Designing a nanobody against the helical face of Csm2

A surface that mixes oily and charged groups poses a chemical problem: a binder has to cover the methionines and aromatic rings while accommodating the acids and lysines beside them. The site considered here, on the helices of the CRISPR system Cms protein Csm2 from Chromatiaceae, is such a surface. All structures and outcomes below are the expectations of a prediction model, not measurements, and real binding may differ.

Target sequence: MDLSRVRFGANLEAQLFNEVAQRCAKTISESNQRCNKPSQLRRFYDELLMWVAKVEQAPERFAEYRPFILMLNAKAAYAKGRDLVDANFVALLNHCLRQAEDAKTLGQVKLFLEAFLGFYKAERPREN

Starting nanobody: DVQLVESGGGLVQPGGSLRLSCAASGFTSSSAEMSWFRQAPGKEREFIGAIIAEPDLTYYADSEKGRFTISRDNSKNTLYLQMNSLRPEDTAVYYCAAVKIDYRRNPTVKMYWGQGTLVTVSS

Here is the predicted structure of the unmutated complex.
């Protein structure tokens, strides 16, 4: 899966939250129809939102929160072992979370995954 | 009311071993994400590793070199850190933390910290 356009930081590509997110959603929706249900992918986003809220309240404490944000990768790897998500989703999540180095980049990751899930639901509209 | 109490710290020679304990009360340890941190003098608090409540698996910091093992005894509501091959650089106050996540209306995270236990590695 090509993740080269999924980049966060000072200079965001104009299409990051549009064409880039949409292409990721299409690729993952086509990976394996028996896993990657929208509800399974959304659980990771929902947990990330809780950390985003914590970081927004105290951005100076980001270093305390970062290990728990990165543990979402371990949870995704475990879900992959249970055939709930596939390797493409795990790779996307890991690629996004490793770039979340402060409150700003965490917020960009949150916006990207929000856009991704919106497009993903459109790709698999009859699934929970 | 949530309480975490660390114990097992002390003075140990380089190459030695210690097992730290974190006794939890006010919640069931298996229902929370439990973790170990440490803070060396003059340094930022550093994540060591965690046990994730569901699924029940361990996660370690990339900097951890395989000398430390995290485990949990649900019958004693206690988290453990087994430290082997200790080095002077491991000298720090070791903290237990618990994370409880509320998935309702607005996502919220509650973090709880113990008071710490001192480990000194010195020849």
């Amino acid at each position: 899966m090509d993740l080269s356009r999924v980049r966060f930081g000072a200079n965001l590509e104009a299409q990051l939250f549009n064409e880039v997110a949409q292409r990721c959603a299409k690729t993952i929706s086509e990976s394996n129809q028996r896993c990657n249900k929208p509800s399974q992918l959304r659980r990771f986003y929902d947990e990330l939102l809780m950390w985003v809220a914590k970081v927004e309240q105290a951005p100076e404490r980001f270093a305390e929160y970062r290990p728990f944000i990165l543990m979402l990768n371990a949870k995704a790897a475990y879900a992959k072992g249970r055939d709930l998500v596939d390797a493409n989703f795990v790779a996307l999540l890991n690629h996004c979370l490793r770039q979340a180095e402060d409150a700003k980049t965490l917020g960009q990751v949150k916006l990207f995954l929000e856009a991704f899930l919106g497009f993903y639901k459109a790709e698999r509209p009859r699934e929970n | 009311d949530v309480q975490l109490v660390e114990s097992g710290g002390g003075l140990v020679q380089p190459g030695g071993s210690l097992r730290l304990s974190c006794a939890a009360s006010g919640f069931t340890s298996s229902s929370a994400e439990m973790s170990w941190f440490r803070q060396a003098p003059g340094k930022e608090r550093e994540f060591i590793g965690a046990i994730i409540a569901e699924p029940d698996l361990t996660y370690y910091a990339d900097s951890e070199k395989g000398r430390f093992t995290i485990s949990r005894d649900n019958s004693k509501n206690t988290l453990y850190l087994q430290m082997n091959s200790l080095r002077p650089e491991d000298t720090a106050v070791y903290y237990c933390a618990a994370v409880k996540i509320d998935y309702r209306r607005n996502p919220t995270v509650k973090m709880y910290w113990g008071q710490g236990t001192l480990v000194t590695v010195s020849s």

Residues are numbered sequentially along each chain, not by an antibody scheme. Substitutions are always in the binder, and each round applies them to the current lead, initially the starting nanobody.

1. What does P55D + V109I do, given that Pro55 in CDR2 rests on target Tyr78 and Val109 in CDR3 lies against target Met50, Trp51 and Lys54? Result: The pair is predicted to be tolerated, with no clear gain, and is not kept. Asp55 adds a hydrogen bond to Tyr78, while Ile109 retains valine's contacts, including a backbone hydrogen bond to Lys54. Both positions seem to allow some variation.

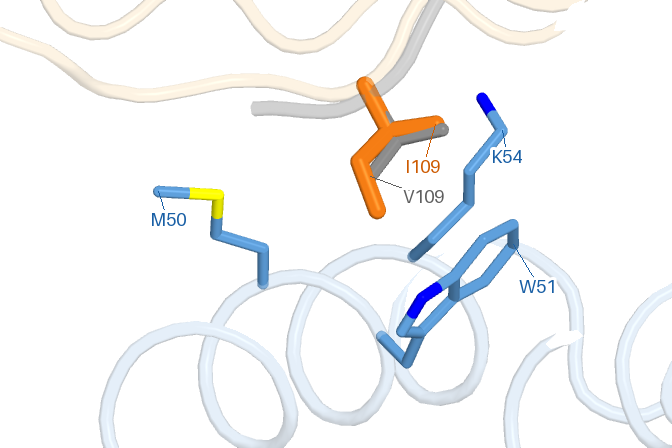
V109I beside target Met50, Trp51 and Lys54, with the old side chain gray, the new one orange and target residues blue. Dashes in these pictures mark polar contacts in a single prediction; the discussion ignores those that don't recur across predictions.

2. In CDR3, Asp102 grazes target Met50, while Tyr103 leans on it and hydrogen-bonds to target Glu47. How does D102G + Y103I fare? Result: The variant is a poorer predicted binder and is dropped. The hydrogen bond disappears, and both new residues only skim Met50. Losing the aromatic ring is a plausible cause, although glycine may also loosen the loop.

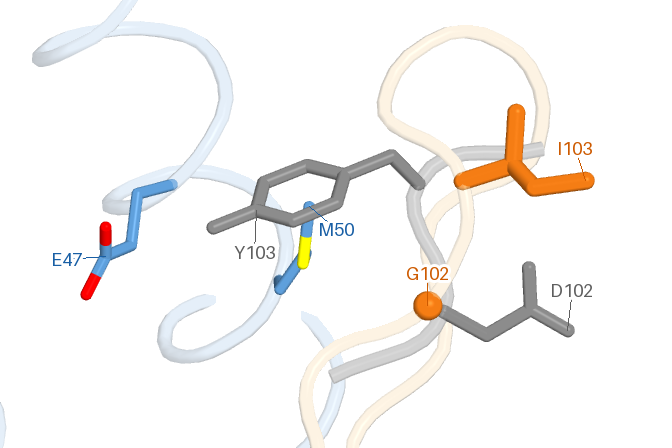
Y103I and D102G with target Glu47 and Met50.

3. What follows from P107R + M111I in CDR3, where Pro107 meets target Met50 and Met111 meets target Tyr65 and Phe68? Result: The change is predicted to be advantageous, and this design becomes the current lead. Arg107 only brushes target Asp46 and Met50, but Ile111 adds target Trp51 and Lys54 to methionine's partners. In the binder framework, Trp113 gains a hydrogen bond to target Glu64 and Phe47 reaches target Met71. Branched isoleucine may fit the aromatic cluster better, though neither substitution is tested alone.

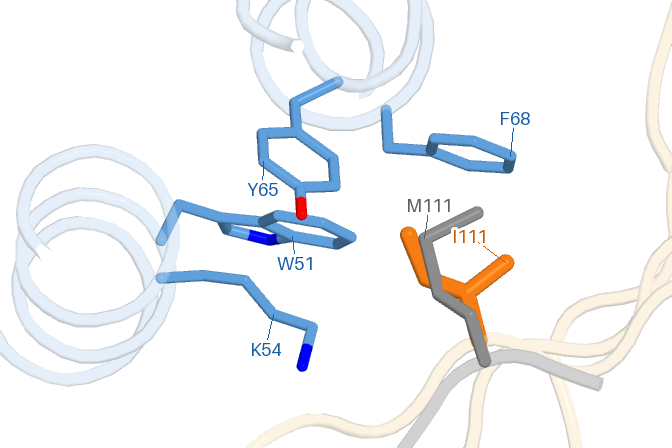
M111I among target Trp51, Lys54, Tyr65 and Phe68.

4. CDR3 residue Val99 sits against target Trp51 and Phe68, while Ala97 and Thr108 lightly touch target Phe68 and Met50, respectively. What comes of A97F + V99Y + T108W? Result: It is predicted to be severely damaging and is rejected. Phe97 and Tyr99 both contact Phe68, and Tyr99 also meets Trp51, but binder Ile111 loses its hold on those rings. Trp108 stays peripheral. The added bulk probably crowds out existing packing.

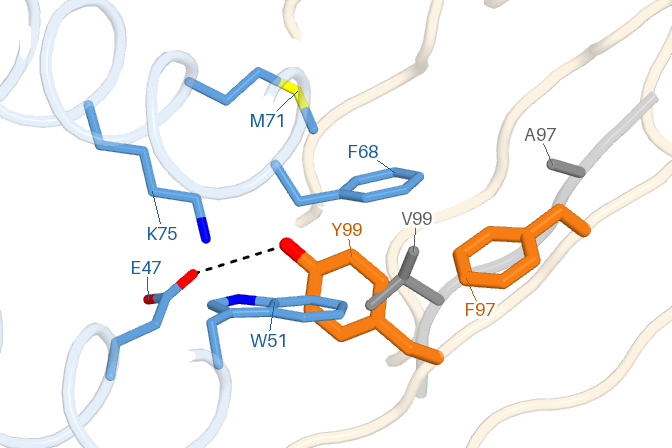
V99Y and A97F near target Trp51, Phe68 and Met71.

5. How does the design respond to I101D + T108W, with Ile101 of CDR3 lying across target Glu47 and Met50, and Thr108 at the edge of Met50? Result: This is a poorer predicted binder, so the current lead stands. Asp101 keeps only Met50, Trp108 makes little contact, and binder Tyr103 loses its hydrogen bond to Glu47. A carboxylate placed near Glu47 is likely to be repelled.

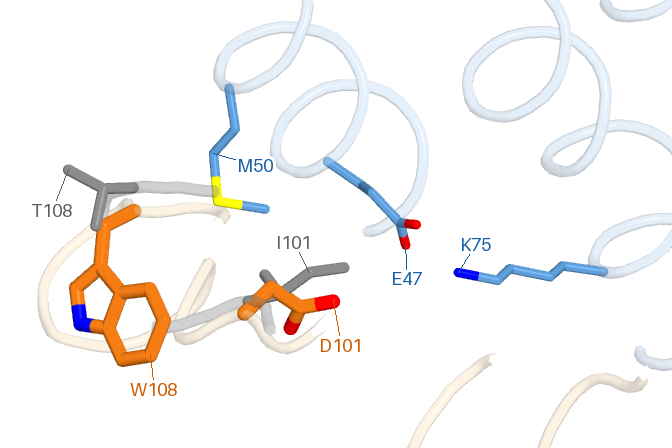
I101D and T108W with target Glu47, Met50 and Lys75.

6. In CDR1, Glu33 forms a salt bridge with target Lys75 near the like-charged target Glu47, and Ser35 just reaches target Phe68 and Met71. Binder Ile101 covers target Glu47 and Met50. What happens with E33M + S35L + I101S? Result: The set is predicted to be highly damaging and is discarded. Met33 meets Met71 and Leu35 meets Phe68, but the salt bridge is gone, Ser101 scarcely reaches Met50, and binder Trp113 leaves target Glu64. The new hydrophobic contacts apparently cannot repay those losses.

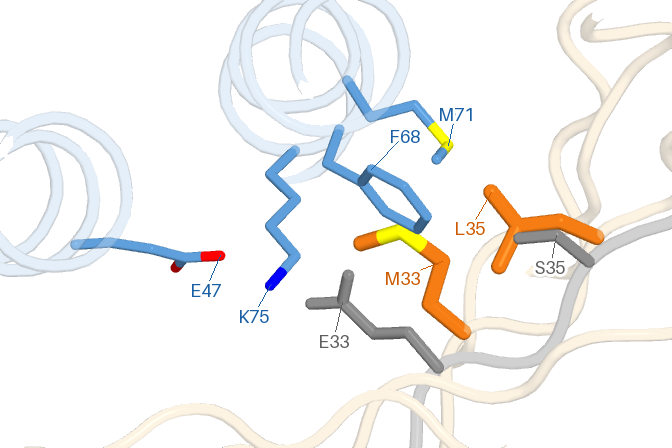
E33M and S35L facing target Glu47, Phe68, Met71 and Lys75.

7. What about P55V + Y59D in CDR2, where Pro55 contacts target Tyr78 and Tyr59 covers target Met71 and Ala74? Result: Predicted binding is about the same, and the current lead stays. Val55 keeps Tyr78, Asp59 keeps only Ala74, and binder Leu57 now meets Ala74 too. The contact between Tyr59 and Met71 appears dispensable, or else is compensated.

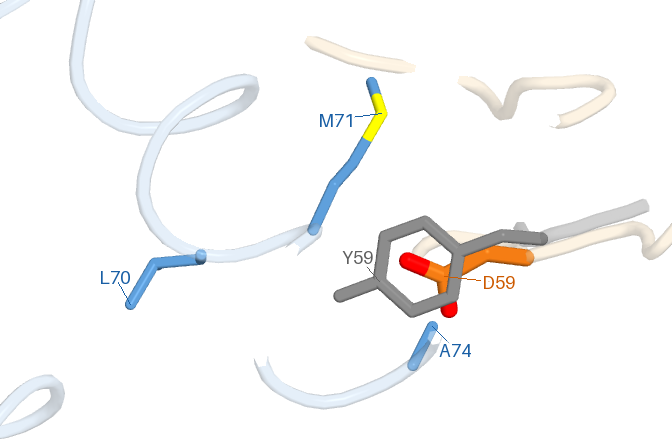
Y59D beside target Leu70, Met71 and Ala74.

8. Ala50 in CDR2 is tucked against target Met71, and Val99 against target Trp51 and Phe68. Where does A50D + V99I lead? Result: It gives a far poorer predicted binder, which is set aside. The model cannot place the nanobody reliably, so contacts offer no explanation. Burying a charge against methionine could be costly, and isoleucine may be too large for position 99.

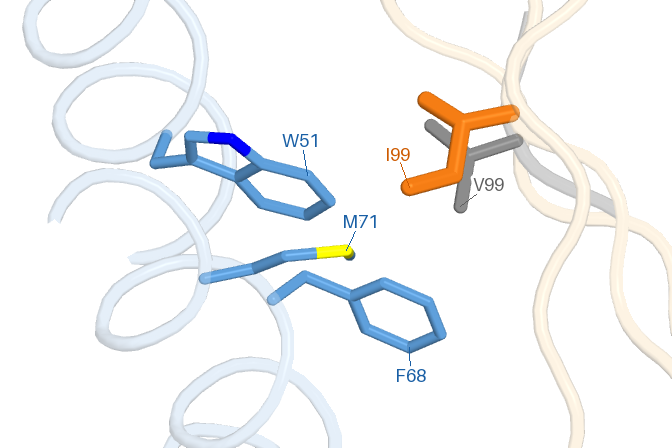
V99I with target Trp51, Phe68 and Met71.

9. What is the effect of Y59W + I101R, replacing the tyrosine over target Met71 and Ala74 and the isoleucine over target Glu47 and Met50? Result: The combination is predicted to be tolerated but does not displace the current lead. Arg101 preserves isoleucine's contacts and forms a salt bridge with Glu47, yet also approaches the positive target Lys75. Trp59 holds only Ala74, and binder Ile52 loses Met71. Gains and losses may cancel.

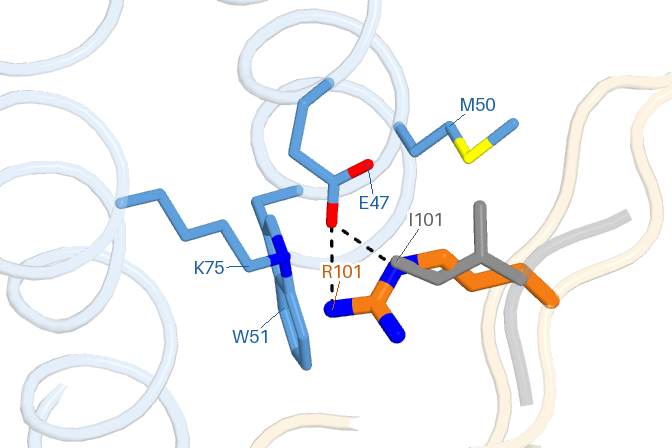
I101R near target Glu47, Met50, Trp51 and Lys75.

10. With Tyr59 on target Met71 and Ala74, and Ile111 among target Trp51, Lys54, Tyr65 and Phe68, how does Y59W + I111M compare? Result: It is predicted to be damaging and is not adopted. Trp59 keeps both of tyrosine's partners, whereas Met111 gives up Trp51 and Lys54 and picks up target Glu64. Since Y59W is part of a tolerated pair in round 9, suspicion falls on the return to methionine, in agreement with round 3.

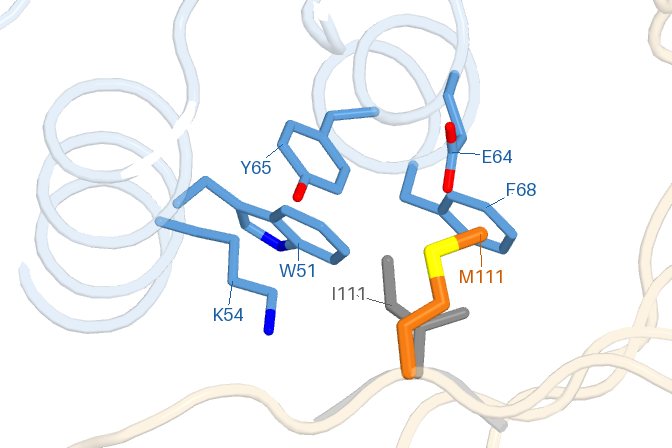
I111M among target Trp51, Lys54, Glu64, Tyr65 and Phe68.

11. Arg107 makes only glancing contact with target Asp46 and Met50, as Thr108 does with Met50. What does R107D + T108N bring? Result: The variant is a much poorer predicted binder and is dropped. Neither new residue holds a consistent contact with the target. Such faint lost contacts hardly explain so large an effect, but reversing the charge near Asp46 or altering the loop's shape might.

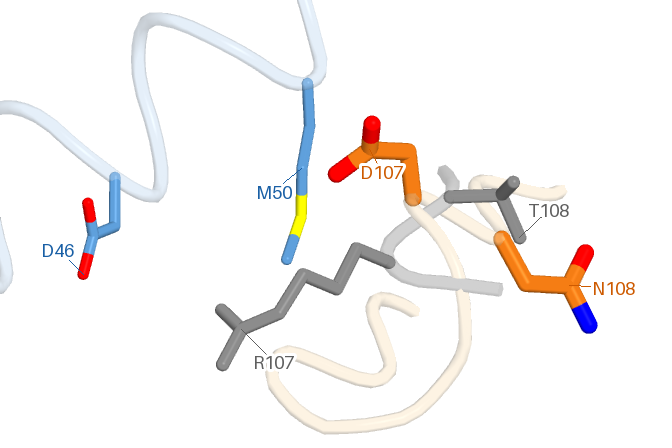
R107D and T108N with target Asp46 and Met50.

12. How does I52D + T108D turn out, when Ile52 in CDR2 lies along target Met71 and Lys75 and Thr108 skims target Met50? Result: The pair is predicted to be strongly damaging and is rejected. Asp108 gains a salt bridge to target Lys54, but Asp52 finds no lasting partner. Contacts shift elsewhere too: binder Tyr59 reaches target Lys75 and Tyr78, while binder Ile101 and Tyr103 lose target Glu47. Removing a hydrophobic support may unsettle the whole interface.

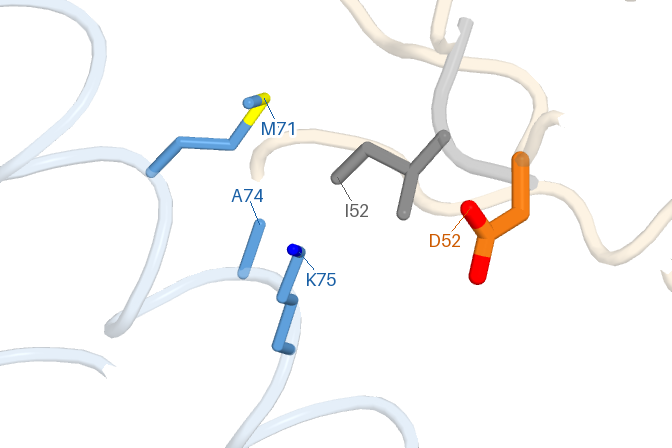
I52D beside target Met71, Ala74 and Lys75.

13. Arg107 lies at the fringe of target Asp46 and Met50, and Ile111 nestles among target Trp51, Lys54, Tyr65 and Phe68. What does R107V + I111W produce? Result: A far poorer predicted binder emerges, and the current lead is retained. No dependable binding arrangement is found. Tryptophan may overfill the space that isoleucine occupies, though the loss of arginine could contribute.

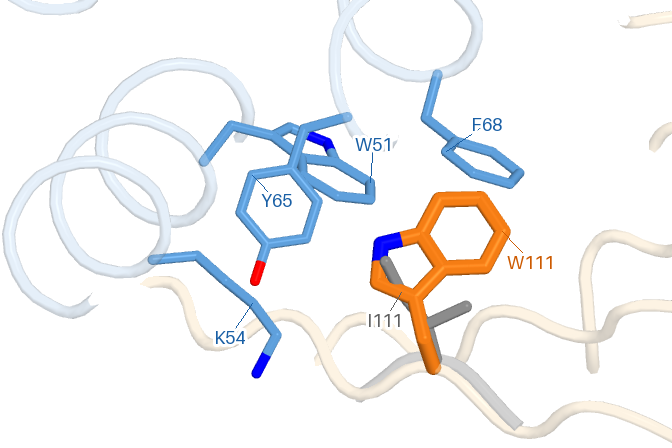
I111W laid onto the earlier design's pose, with target Trp51, Lys54, Tyr65 and Phe68.

14. What happens under I101F + Y103W, given that Ile101 and Tyr103 both engage target Glu47 and Met50, the tyrosine hydrogen-bonding to Glu47? Result: This is a better predicted binder and becomes the current lead. Phe101 extends its contacts to target Trp51, Trp103 spreads across target Asp46, Glu47 and Met50, and binder Trp113 gains target Phe68. Together the broad rings seem to cover enough surface to outweigh the lost hydrogen bond.

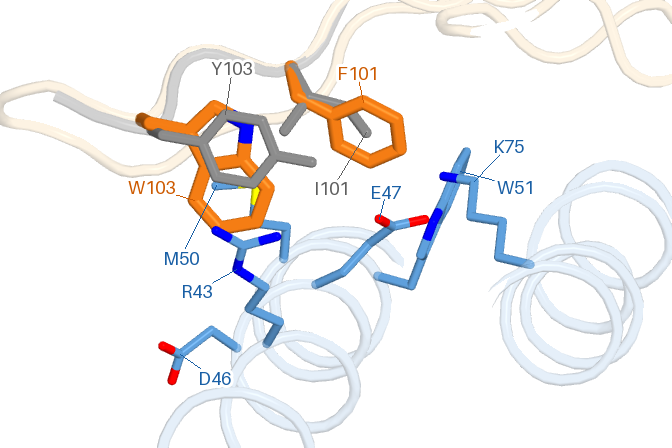
I101F and Y103W against target Asp46, Glu47, Met50 and Trp51.

15. Binder Ala50 adjoins target Met71. Val109 contacts target Met50 and Trp51, with a backbone hydrogen bond to target Lys54, which binder Lys110 grazes. How does A50K + V109F + K110Y fare? Result: It is predicted to be very damaging and is not kept. The complex is too uncertain for contacts to be read. Lysine may not fit where alanine sits, and phenylalanine may exceed the room at 109.

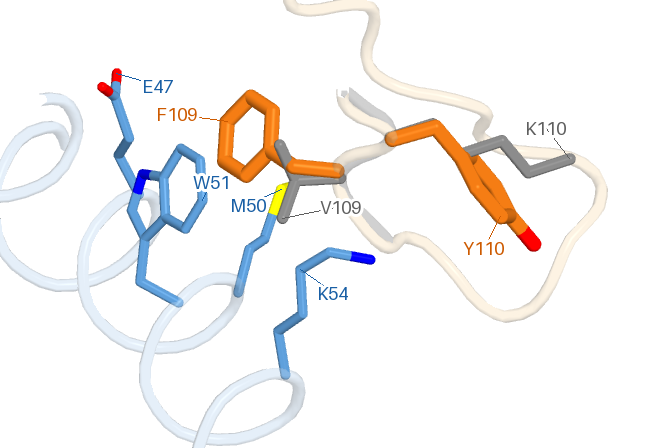
V109F and K110Y laid onto the earlier design's pose, with target Glu47, Met50, Trp51 and Lys54.

16. What follows from E33M + A50L + Y59W, where Glu33 pairs with target Lys75, Ala50 meets target Met71, and Tyr59 spans target Met71 and Ala74? Result: The design is a much poorer predicted binder and is discarded. Met33 and Leu50 both contact target Phe68 and Met71, and Trp59 trades Ala74 for target Leu70. Binder Phe47, Arg107 and Trp113 each lose packing. As in round 6, the missing salt bridge is a suspect, here alongside crowding around Met71.

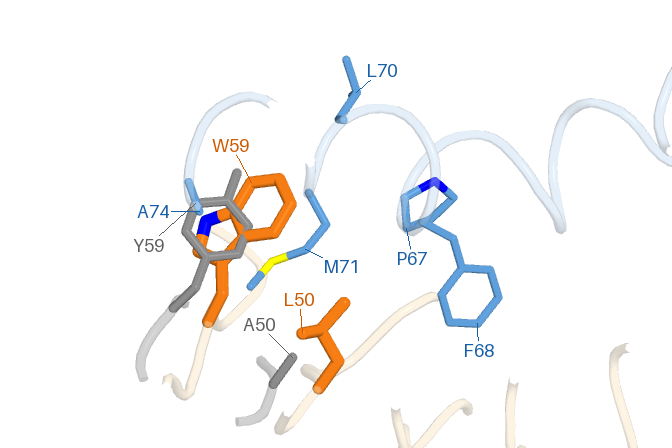
Y59W and A50L near target Phe68, Leu70, Met71 and Ala74.

17. Val99, Phe101 and Val109 all touch target Trp51, with Val99 also on target Phe68 and the other two on target Met50. What does V99L + F101V + V109Q do? Result: The set is predicted to be severely damaging, leaving the current lead in place. The model settles on no trustworthy pose, so the cause is uncertain. Reshaping three neighbors of Trp51, and making one polar, plausibly breaks up a fitted hydrophobic patch.

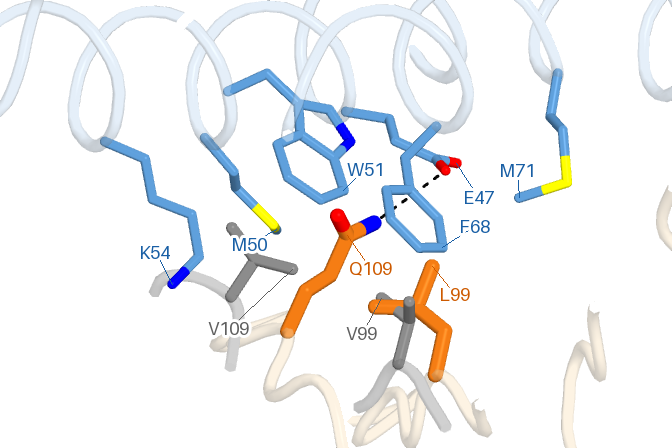
V109Q and V99L with target Met50, Trp51, Lys54 and Phe68.

18. Glu33 bridges to target Lys75 close to target Glu47, while Pro55 and Leu57 in CDR2 rest on target Tyr78. What comes of E33D + P55T + L57V? Result: The trio is predicted to be advantageous and is carried forward. Asp33 keeps the salt bridge, remains near Glu47 and adds contact with target Met71, which binder Phe47 gives up. Thr55 and Val57 both stay on Tyr78. The shorter acid may fit more neatly, but the contacts do not single out one substitution.

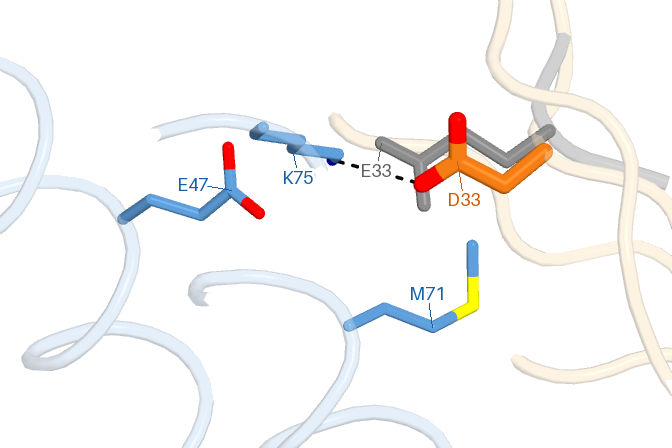
E33D beside target Glu47, Met71 and Lys75.

The best design overall is that of round 18, a far better predicted binder than the start. It carries E33D + P55T + L57V + I101F + Y103W + P107R + M111I.

Final sequence: DVQLVESGGGLVQPGGSLRLSCAASGFTSSSADMSWFRQAPGKEREFIGAIIAETDVTYYADSEKGRFTISRDNSKNTLYLQMNSLRPEDTAVYYCAAVKFDWRRNRTVKIYWGQGTLVTVSS

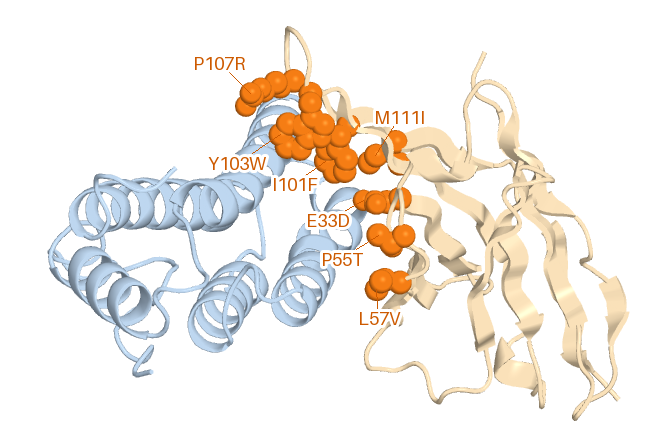
The whole final complex, with the target pale blue, the binder pale orange and side chains that differ from the start as orange spheres.

What does this target want from a binder? Since the substitutions come in groups, preferences at single positions are inferences. The predictions favor a closely fitted hydrophobic CDR3 over target Met50, Trp51 and Phe68: compact branched side chains at binder positions 99, 109 and 111, and broad aromatics at 101 and 103. Binder Ala50 and Ile52 continue the nonpolar surface along the target helix from Met71 to Lys75, supported by framework Phe37, Phe47 and Trp113 around target Glu64, Pro67 and Phe68.

The predictions also favor matched charges, with an acid at binder position 33 facing target Lys75 and an arginine at 107, which forms a salt bridge with target Asp46 in the final complex. Binder positions 55 and 59 appear more permissive. The changes to avoid, as modelled, are acids at 52, 101 or 107, a large or charged residue at 50, bulky rings at 99, 109 or 111, and trading the acid at 33 for a hydrophobic side chain.